Scientist: The binder covers a mostly helical surface of an RNA polymerase sigma-70 region 2 domain-containing protein, where hydrophobic side chains lie among acidic ones.

The target sequence is MAHHVKNKDLREEIIICKEQDKLTDKALDMFMVMAEKFSNKLTYVYPEDKEDCISFAVMDCYQYWRGYDPEKSQNAFAYYTQIIKNGFAKGWRRLYGNMPKSSKISISQHSIYNL

The starting minibinder is MENAMQQLRRTVFEHRDEVVNLVSKALKEGREMTGGGIIEYSSENFLVVLAKVNRLLMVQVSYGNPKGFIDKDLDAVEEKFEEWLKSVEEEYSQ

How does it sit?

Colleague: Its strands and loops lie across the target's Leu28, Phe56, Met59 and Tyr62, with Asp25, Asp29 and Asp52 nearby. All structures and outcomes here are computed rather than measured, with each effect based on how a predicted interface is rated.

Scientist: The first trial is S24E, in the binder's second helix. What happens?

Colleague: It is predicted to bind worse than the starting design. Ser24 has no steady target contact, and the glutamate variant has no reliable pose, so the contacts don't explain the loss.

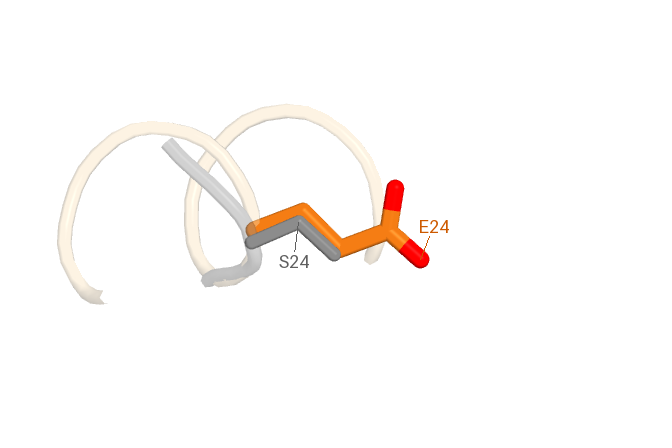
S24E has no target residue close enough to draw; in these close-ups, old side chains are gray, new ones orange and target residues blue. Here and below, any dashes link polar atoms that lie close in one sampled model; some don't hold up in repeat predictions, and the text doesn't count them.

Scientist: What about K67E, in the fourth strand?

Colleague: The calculation strongly disfavors it. The binder's Lys67 forms a salt bridge with the target's Asp52. Reversing the charge probably turns attraction into repulsion, and the variant cannot be placed confidently.

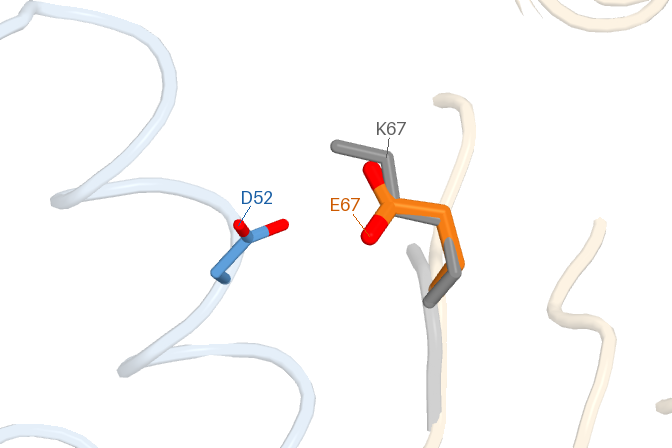
K67E is laid onto the earlier pose beside the target's Asp52.

Scientist: And N54L, in the loop after the second strand?

Colleague: The predicted effect is strongly negative. The binder's Asn54 hydrogen-bonds to the target's Asp29 and rests against Met32. Leucine is similar in size but cannot make that bond, which may be why no dependable pose emerges.

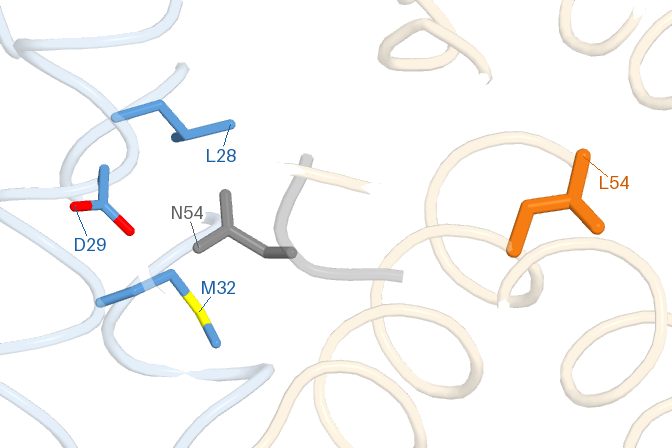
N54L is laid onto the earlier pose near the target's Leu28, Asp29 and Met32.

Scientist: How does A51S fare, in the second strand?

Colleague: It is predicted to bind far better and becomes the current lead. The binder's Ala51 lies against the target's Leu28, whereas serine hydrogen-bonds to Asp25. Nearby, the binder's Ile38 gains a backbone hydrogen bond to the target's Lys22. The binder's Asn54 trades its bond with Asp29 for one to the Asp25 backbone, while packing against Asp29. A small hydroxyl seems to suit this acidic spot and help its neighbors settle.

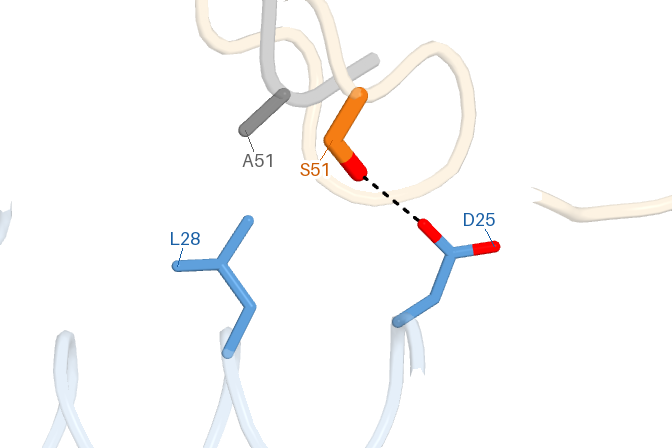
A51S is shown with the target's Asp25 and Leu28.

Scientist: What does M5Q do in the first helix?

Colleague: The predicted effect is neutral, so the current lead stands. The binder's Met5 touches the target's Asp52, and glutamine only grazes it. That contact apparently contributes little.

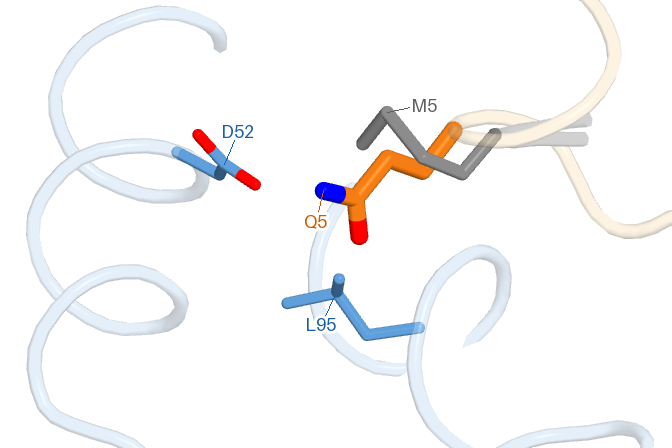
M5Q is shown with the target's Asp52 and Leu95.

Scientist: And I70R, in the fourth strand?

Colleague: It is predicted to bind much worse. In the current lead, Ile70 just brushes the target's Met32, and with arginine the pose is uncertain. So faint a contact doesn't account for so large a loss.

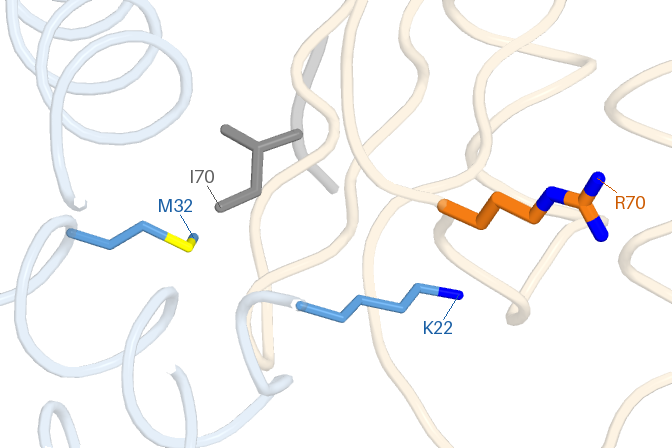
I70R is laid onto the earlier pose near the target's Lys22 and Met32.

Scientist: What comes of E40K, in the first strand?

Colleague: This substitution is heavily disfavored. The binder's Glu40 packs against the target's Tyr62 and hydrogen-bonds to it. Lysine cannot accept a bond from the tyrosine hydroxyl, a plausible reason the variant lacks a convincing pose.

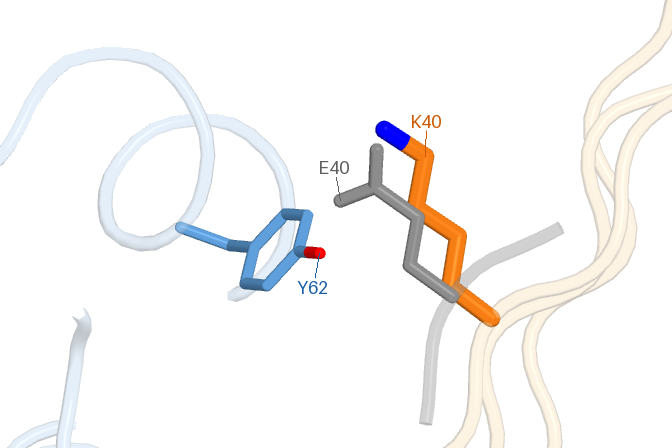
E40K is shown with the target's Tyr62.

Scientist: How about P66F, in the fourth strand?

Colleague: Its predicted effect is sharply negative. The binder's Pro66 nestles against the target's Ser55, Phe56 and Met59. Phenylalanine keeps Phe56 and Met59 but reaches Asp60 instead of Ser55, and the binder's Met58 loses the target's Val58. New contacts appear elsewhere, yet the compact proline probably lets the surfaces fit more closely.

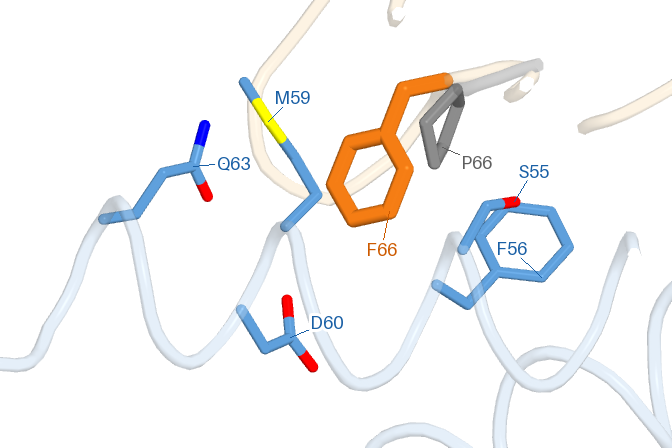
P66F is shown with the target's Ser55, Phe56, Met59, Asp60 and Gln63.

Scientist: And V49Q, in the second strand?

Colleague: Predicted binding is far worse. The binder's Val49 sits against the target's Tyr62, and the glutamine variant has no trustworthy pose. A longer, polar side chain is likely a poor partner for that ring, and valine also suits a strand better.

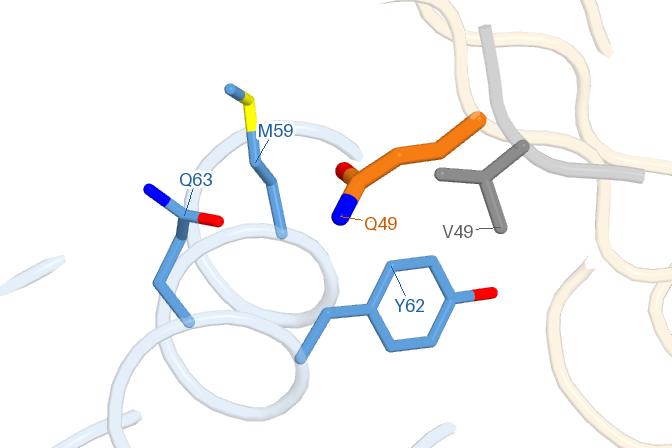
V49Q is shown with the target's Met59, Tyr62 and Gln63.

Scientist: What about I38L, in the loop before the first strand?

Colleague: The calculation disfavors it by a wide margin. The binder's Ile38 packs against the target's Leu23, Leu28 and Tyr62. Leucine keeps these and the backbone bond to Lys22, and also touches Asp25. The contacts don't explain the drop, though isoleucine's branching close to the backbone may matter.

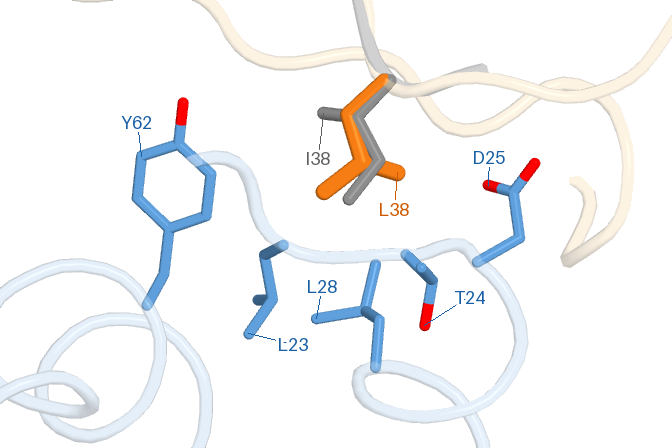
I38L is shown with the target's Leu23, Thr24, Asp25, Leu28 and Tyr62.

Scientist: What happens with S51G, back in the second strand?

Colleague: It is predicted to bind worse, so serine stays. Glycine gives up the hydrogen bond to the target's Asp25 and only skims Leu28. The binder's Ile38 also loses its bond to Lys22, and its Asn54 no longer packs against Asp29. With both alanine and glycine behind serine, the hydroxyl looks like the useful feature.

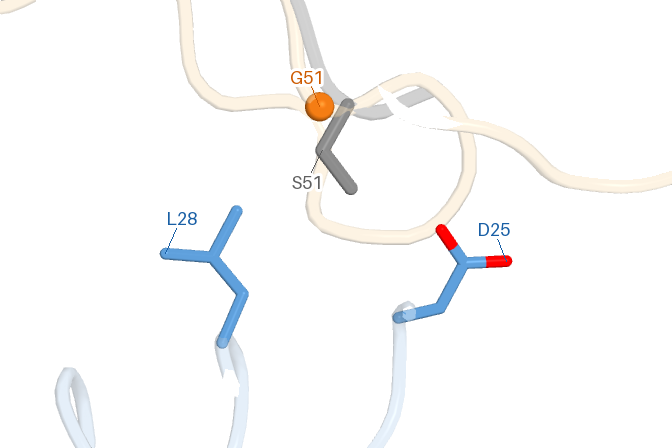
S51G is shown with the target's Asp25 and Leu28.

Scientist: And G68S, in the fourth strand?

Colleague: The predicted effect is positive, and the current lead now carries A51S/G68S. The binder's Gly68 hydrogen-bonds through its backbone to the target's Ser55. Serine keeps that bond and adds one from its side chain, probably securing the strand. The binder's N-terminus also gains contacts with the target's Leu95 and Asn98, which may contribute.

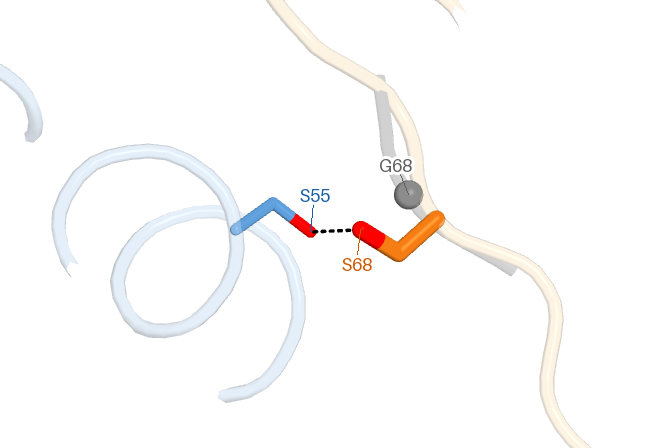
G68S is shown with the target's Ser55.

Scientist: How does L47F do, in the second strand?

Colleague: It is predicted to bind about as well, and leucine stays. The binder's Leu47 rests on the target's Met59, while phenylalanine reaches Tyr62 too. Either hydrophobic side chain seems to serve.

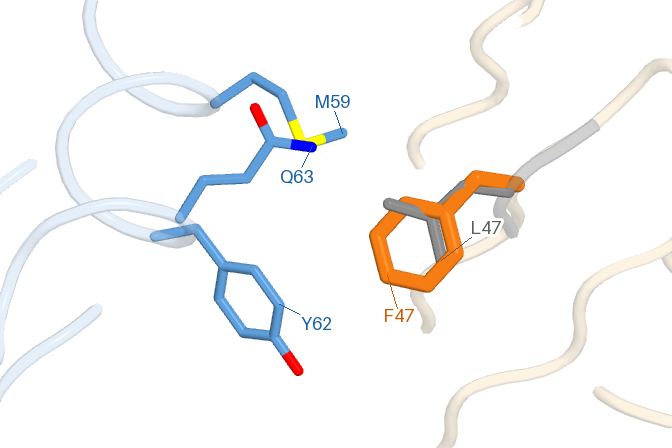
L47F is shown with the target's Met59, Tyr62 and Gln63.

Scientist: What about G37N, in the loop before the first strand?

Colleague: The calculation is firmly against it. The binder's Gly37 makes a backbone hydrogen bond to the target's Asp25, and asparagine leaves the pose unresolved. The loop may need glycine's small size or backbone freedom to approach so closely.

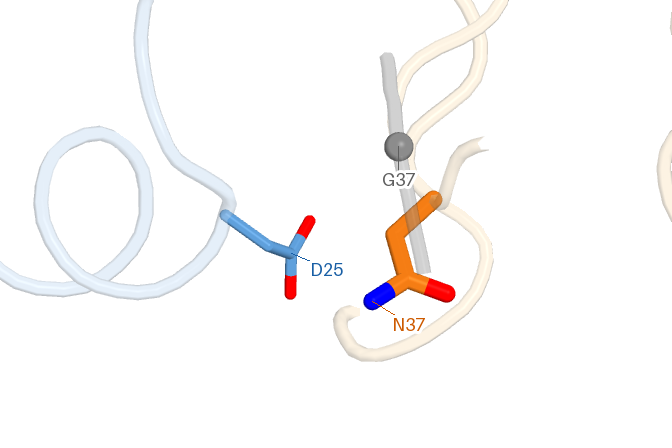
G37N is shown with the target's Asp25.

Scientist: And Y63W, in the loop before the fourth strand?

Colleague: The prediction is essentially unchanged, as is the current lead. The binder's Tyr63 hardly meets the target's Arg94, while the tryptophan variant bonds to it through the backbone. That bond doesn't use the larger ring and brings no evident benefit.

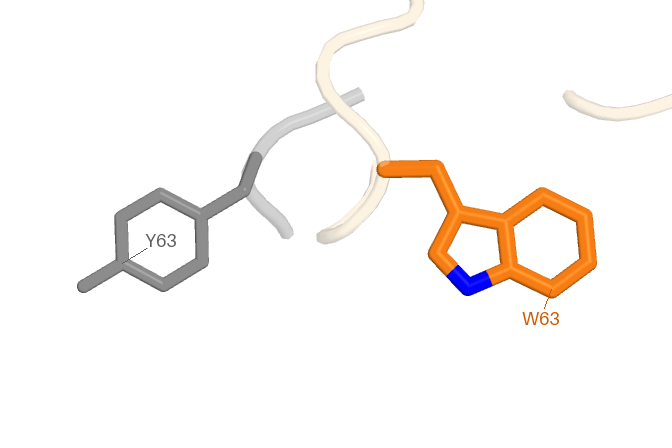
Y63W is shown with the old binder laid onto the new pose and no target residue close enough to draw.

Scientist: What does G64M do, in the fourth strand?

Colleague: The predicted effect is negative. The binder's Gly64 lightly touches the target's Phe56 and Arg94. Methionine gains a backbone hydrogen bond to Arg94, but the binder's Glu2 loses its bond to Asn98 and its Ala4 leaves Phe56. The added bulk may displace the binder's N-terminal end.

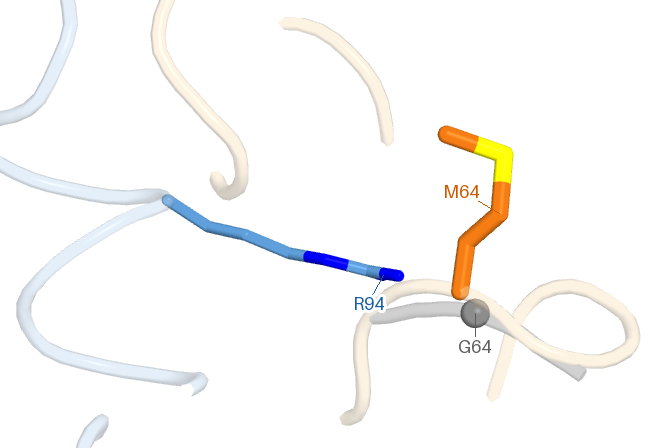
G64M is shown with the target's Arg94.

Scientist: And L56Y, in the third strand?

Colleague: It is predicted to bind much worse. The binder's Leu56 lies against the target's Met32. Tyrosine touches Val58 as well, while the binder's Ala4 loses Phe56. The larger ring with its polar tip may fit this hydrophobic patch poorly.

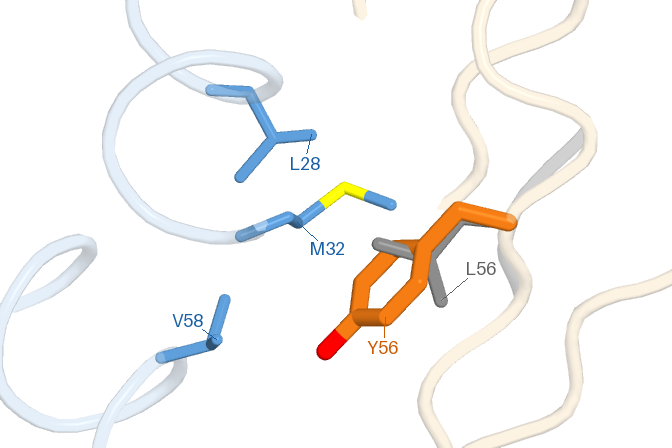
L56Y is shown with the target's Leu28, Met32 and Val58.

Scientist: Which design comes out best overall?

Colleague: The one carrying A51S/G68S, which has a confidently modelled interface and is predicted to bind far better than the start.

Its sequence is MENAMQQLRRTVFEHRDEVVNLVSKALKEGREMTGGGIIEYSSENFLVVLSKVNRLLMVQVSYGNPKSFIDKDLDAVEEKFEEWLKSVEEEYSQ

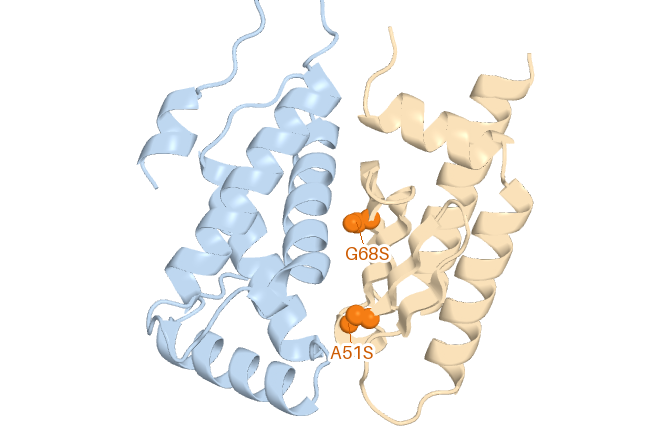
The final complex shows the target in pale blue, the binder in pale orange and the substituted side chains as orange spheres.

Scientist: So what does this target want from a binder?

Colleague: The predictions favor closely fitting hydrophobic side chains: the binder's Ile38 and Val49 at the target's Tyr62, Leu56 at Met32, Pro66 at Phe56 and Met59, and leucine or phenylalanine at position 47, also at Met59.

Around these they favor matched polar partners: the binder's Ser51 and Asn54 at the target's Asp25, Ser68 at Ser55, Glu40 at Tyr62 and Lys67 at Asp52. They also favor keeping glycine at binder positions 37 and 64.

They disfavor charge reversals at 40 and 67, aromatic bulk at 56 and 66, and glutamine at 49, as well as leucine at 38 or 54, glutamate at 24 and arginine at 70. Extra contacts alone do not ensure better predicted binding; the gains here come from small hydroxyls placed beside a hydrogen-bonding partner.